# Side-chain substitutions in a nanobody against ribonuclease VapC

This site on ribonuclease VapC, from Pseudomonadota, poses a mixed chemical problem. Its helices and loops place hydrophobic side chains beside charged ones, so a binder must cover greasy surface while compensating the polar groups it takes out of water.

Target sequence: MTGITDRYLLDTNIWSALIRRTNAGLIKRFEGLERGRLALSPIVLGELQVGYYKGDRTPKRLAVIETIRTSSELLTINNRIADTYSQLRAQLEQAGTAIGPNDTWIAAEALHHKLVLVTDNVREFSRVPGLQVENWL

Starting nanobody sequence: EVQLVESGGGLVQPGRSLTLSCAASGFNVQLLRLGWYRQAPGKQRELVAAIVANRLNYADSVKGRFTISRDNAKNSIYLQMNSLRPEDTALYYCAAESLFSKDDKVYWGQGTQVTVSS

Predicted starting complex, target first:
């Protein structure tokens, strides 16, 4: 009855939908989260920052990226995450069900930290054993 | 919706200090662009200080004298005003904008009066 975490890891597509304000239900869910419920993958942060650097680089866009970083627990890639990643990737490749390289790292982070991964790509991430997945879109 | 309540204004002598407070409800202050504005009689409302994420911004007229800060646990922001001058006399407003809200509405408090005179 205890042990299910309410902590969430949002993938890049979900953050992008929040930034573009394209889904009112997503915005409402996000605004209702208690402080401390969000983790942020450095891979996801990097993907969001690519969009910033390729785009118009406005102060508003910078403020949004910085707010995402400061309101979330930024994760680190360490040797324990690398071990989880290596085991996951080997298992998926042996099963013929490999997923994208960045997605494999993100899944490993979510598995290691026991986070719920929030994504619209449920089909791909459902291939990851033990991963809790939600779609807030 | 965001609600903002300012406090801490008053009458003070030149050279003294005041701390203004703004308590927010309806949103976490971590997710807001927040600022202090002031309006003196007969003048337009002007930005005094702003905070978003970890970035601070100050009007030139208050740099080195005023400090904005945010306390996430109390869901509040503050303006520490040191070395007050008569020209700092104004109605001071807390203002907020959500970075993720569907509307681009700016929310305002009721204002708190600061009067600096002998």

Residues are numbered sequentially along each chain, not by an antibody scheme, and every substitution is in the binder. All structures and binding effects here are computed, and only experiments could confirm them.

## Candidate 1: A53L

For A53L, the predicted outcome is a large loss of affinity relative to the starting design. Binder A53, in CDR2, rests against target E66, while the leucine variant has no reliable bound arrangement. A branched side chain may not fit where a methyl group does.

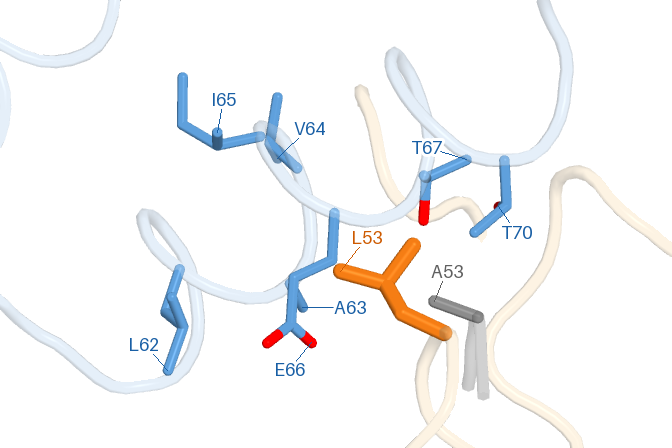
A53L laid onto the earlier pose near target A63, E66, T67 and T70, with the old side chain gray, the new one orange and target residues blue. Only one of the repeated predictions is pictured each time, with dashes for its possible hydrogen bonds; the text follows the consensus of the predictions, so the two can differ.

## Candidate 2: F27H

Against the target, the F27H form is predicted to perform far worse than the running best, still the starting design. F27, in CDR1, lies against target E31. Histidine keeps a ring but is smaller and more polar, and the variant cannot be placed with confidence.

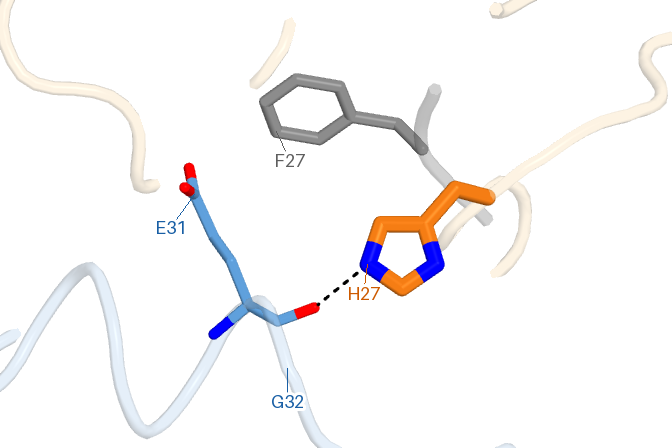
F27H beside target E31 and G32.

## Candidate 3: Q30H

The computed verdict on Q30H is that it makes little difference, and it is not kept. Q30, in CDR1, leans on target R35, whereas histidine only grazes target R35, T67 and S71. Elsewhere, binder E97 gains a salt bridge to target K60, which may offset the looser packing.

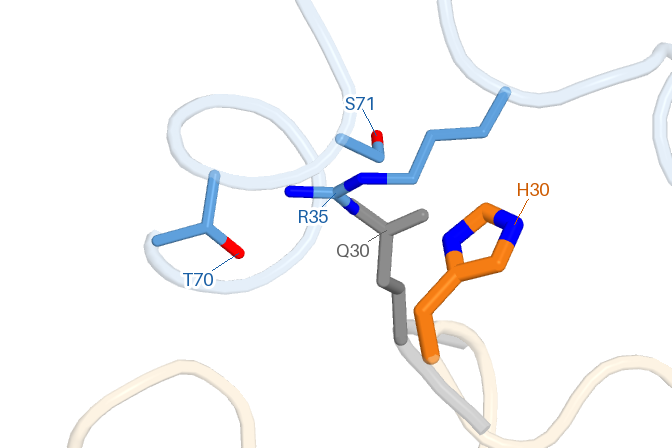
Q30H with target R35, T70 and S71.

## Candidate 4: K102E

For K102E, the prediction is a steep drop in affinity. K102, in CDR3, only brushes target R21 and A24, yet the glutamate variant has no dependable binding geometry. Such light contacts do not explain the loss, though reversing the charge might disturb the loop or its electrostatic surroundings.

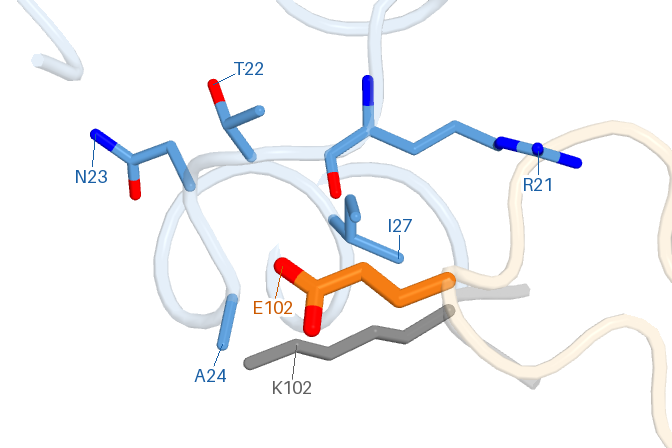
K102E near target R21, A24 and I27.

## Candidate 5: A53N

The A53N form is expected to bind less well than the running best. Alanine's contact with target E66 gives way to an uncertain placement. Asparagine can form hydrogen bonds, but these apparently do not repay its added bulk.

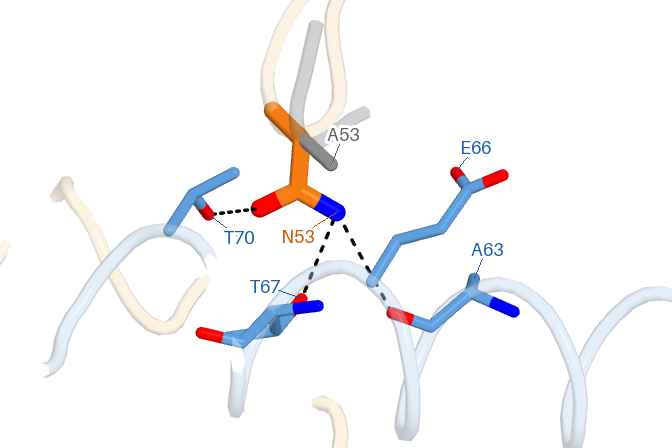
A53N among target A63, E66, T67 and T70.

## Candidate 6: F27K

The modelled verdict on F27K is strongly detrimental. Lysine might seem a natural partner for target E31, which the phenylalanine touches, but no convincing complex emerges. Together with the histidine result, this suggests that the hydrophobic ring matters, whether for contact or for shaping CDR1.

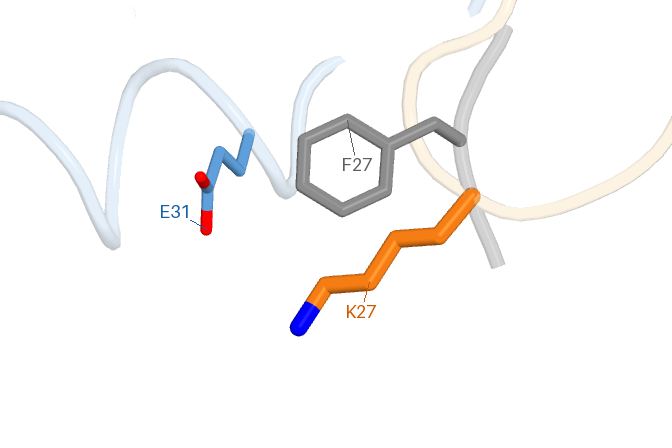
F27K next to target E31.

## Candidate 7: F100D

F100D brings a large predicted loss of affinity. F100, in CDR3, nestles against target L18, F30 and V64, and the aspartate variant has no trustworthy pose. Burying a carboxylate on that hydrophobic patch would probably strip away its water with little in return.

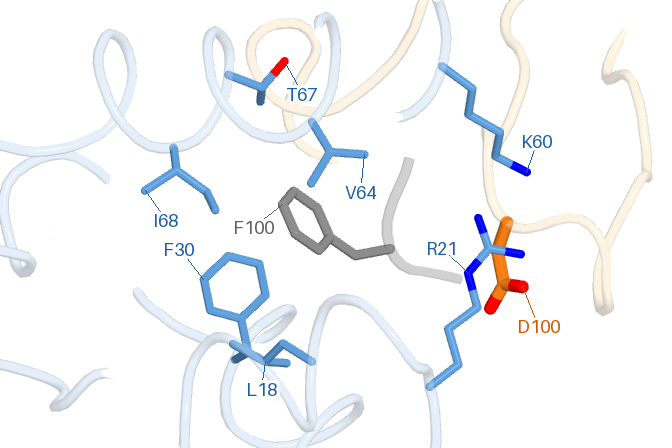
F100D laid onto the earlier pose, with target L18, F30 and V64.

## Candidate 8: Q30N

Against the target, the Q30N form is modelled to perform far worse than the running best. Glutamine reaches target R35, while the variant's contacts cannot be assigned reliably. Asparagine carries the same amide on a chain one methylene shorter, so even a conservative substitution can be costly.

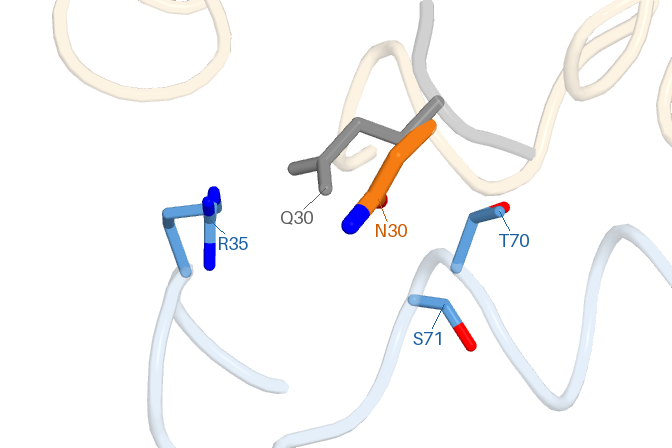
Q30N near target R35, T70 and S71.

## Candidate 9: Q30G

The computed verdict on Q30G is detrimental, and the starting design remains the running best. Glycine removes the side chain that meets target R35 and leaves the binding mode uncertain. Reach may matter here, but the contacts do not explain why glycine costs less than asparagine.

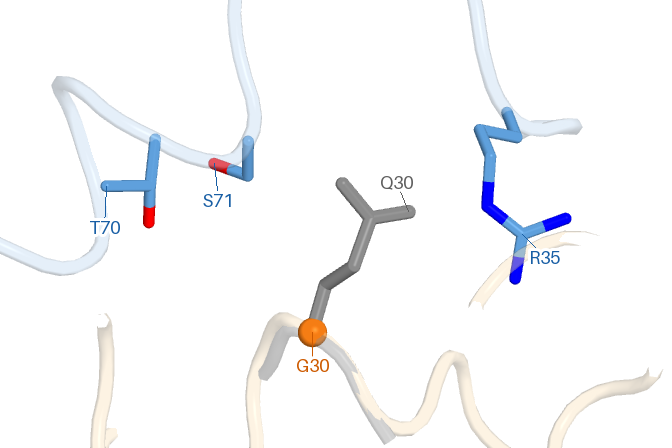
Q30G beside target R35, T70 and S71.

## Candidate 10: F100W

For F100W, the predicted outcome is a gain of affinity. Tryptophan keeps phenylalanine's contacts with target L18, F30 and V64 and extends to E31, T67 and I68. The larger indole probably covers the hydrophobic patch more completely. This candidate becomes the running best.

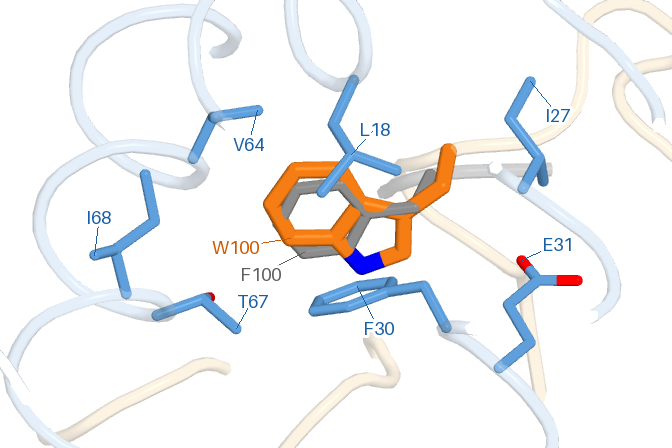
F100W among target L18, F30, E31, V64, T67 and I68.

## Candidate 11: A53L

With W100 in place, the A53L form is predicted to perform far worse than the running best. Alanine still sits against target E66, and leucine again yields no credible arrangement. Better packing in CDR3 does not appear to relieve the constraint on CDR2.

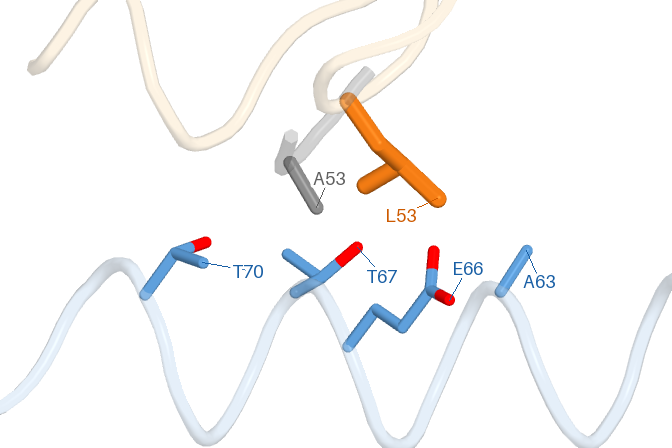
A53L with target A63, E66, T67 and T70.

## Candidate 12: D104I

The modelled verdict on D104I is unfavorable. D104, in CDR3, forms salt bridges with target R21 and K60, whereas isoleucine makes no lasting target contact. Binder W100 picks up a contact with target W15, apparently too little to replace the lost charge pairing.

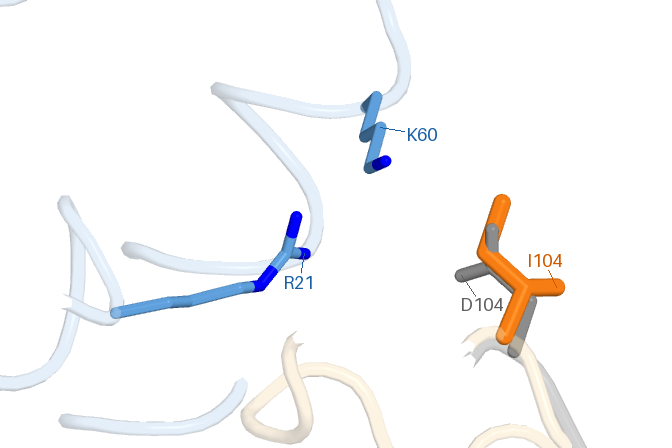
D104I beside target R21 and K60.

## Candidate 13: W100S

For W100S, a large loss of affinity is predicted. Tryptophan spans the patch around target L18, F30 and V64, while the serine variant cannot be positioned reliably. Serine is uncharged, so its result and aspartate's together suggest a need for hydrophobic bulk, beyond simply avoiding charge.

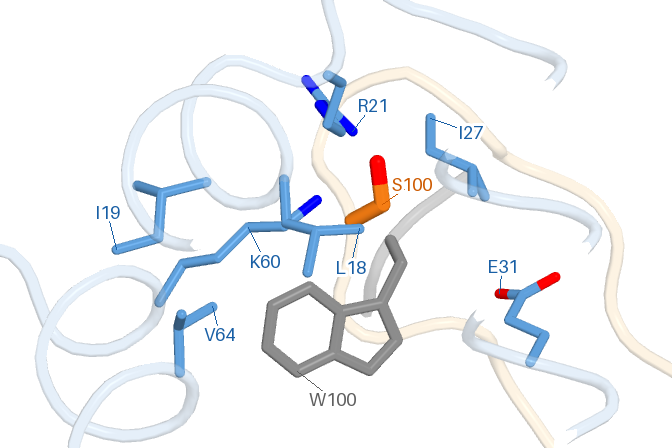
W100S laid onto the earlier pose, near target L18, I27, E31 and V64.

## Candidate 14: A53F

The A53F form is expected to bind far more weakly than the running best. A ring replaces the methyl group touching target E66, and no well-defined complex results. Aliphatic, polar and aromatic replacements all lose here, which points to size as the likely limit.

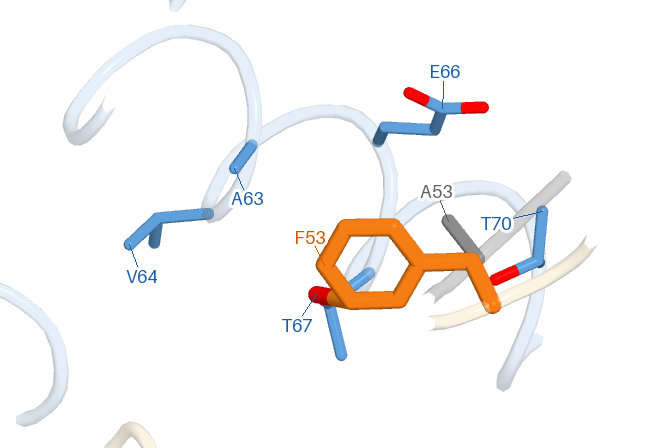
A53F among target A63, E66, T67 and T70.

## Candidate 15: S101Q

The computed verdict on S101Q is beneficial. S101, in CDR3, has a backbone hydrogen bond to target R21. Glutamine preserves it and adds a hydrogen bond to target E31, plausibly because its longer side chain brings a donor within reach. S101Q joins F100W in the running best.

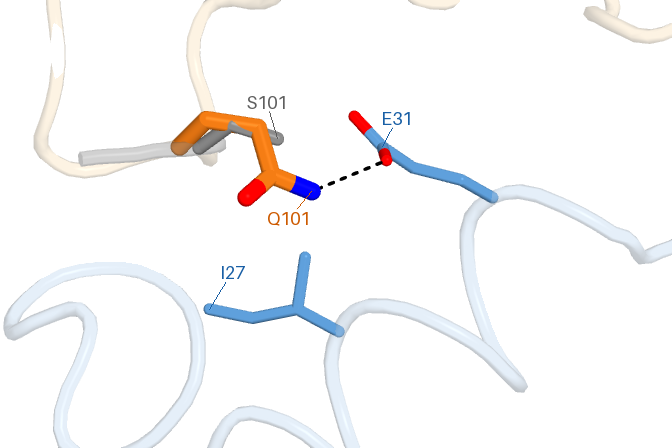
S101Q with target I27 and E31.

## Candidate 16: L32F

For L32F, the predicted outcome is a large gain of affinity, and the substitution is kept. L32, in CDR1, has no persistent target contact, but phenylalanine settles against target E31. Binder L31 now meets that glutamate too. Binder N28 gains a backbone-to-backbone hydrogen bond with target E31 and a hydrogen bond to the backbone of target L33. The ring may therefore help seat the whole loop.

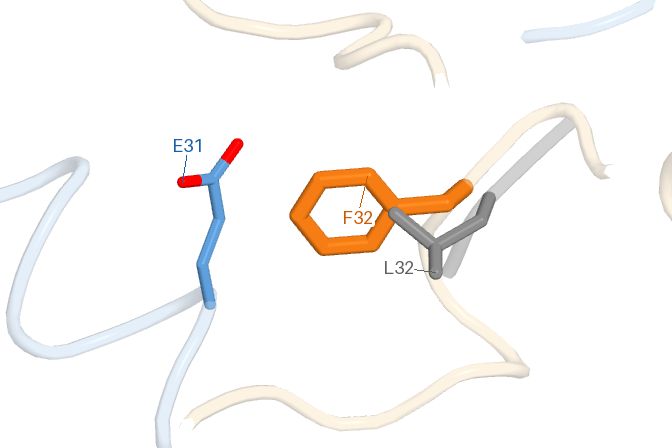
L32F next to target E31.

## The resulting design

The best design overall is L32F+F100W+S101Q, predicted to bind far better than the start, with a confidently modelled interface.

Final sequence: EVQLVESGGGLVQPGRSLTLSCAASGFNVQLFRLGWYRQAPGKQRELVAAIVANRLNYADSVKGRFTISRDNAKNSIYLQMNSLRPEDTALYYCAAESLWQKDDKVYWGQGTQVTVSS

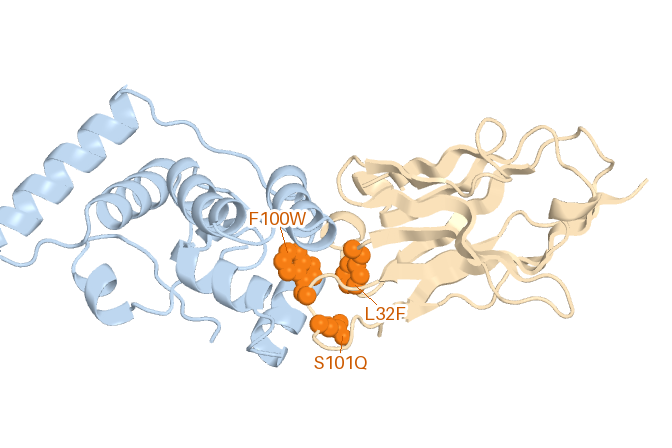
The whole final complex, with the target pale blue, the binder pale orange and the side chains of L32F+F100W+S101Q as orange spheres.

## What this target wants from a binder

The predictions favor a large aromatic side chain at binder position 100, with tryptophan the best of those tried, covering target L18, I27, F30, V64 and I68. Beside that patch, target E31 is a hub: binder F32 lies against it, while binder N28, S98 and Q101 hydrogen-bond to it. An aromatic ring at 32 and a long polar donor at 101 suit this arrangement.

Complementary charges surround these contacts. Binder D104 pairs with target R21 and K60, and binder R55 with target E66, although no candidate tests position 55.

The predictions also favor keeping binder F27, K102 and the small A53, along with glutamine at 30, where histidine is tolerated. They disfavor added bulk at 53, polar or charged replacements at 27 and 100, asparagine or glycine at 30, charge reversal at 102, and trading the acid at 104 for a hydrophobic side chain.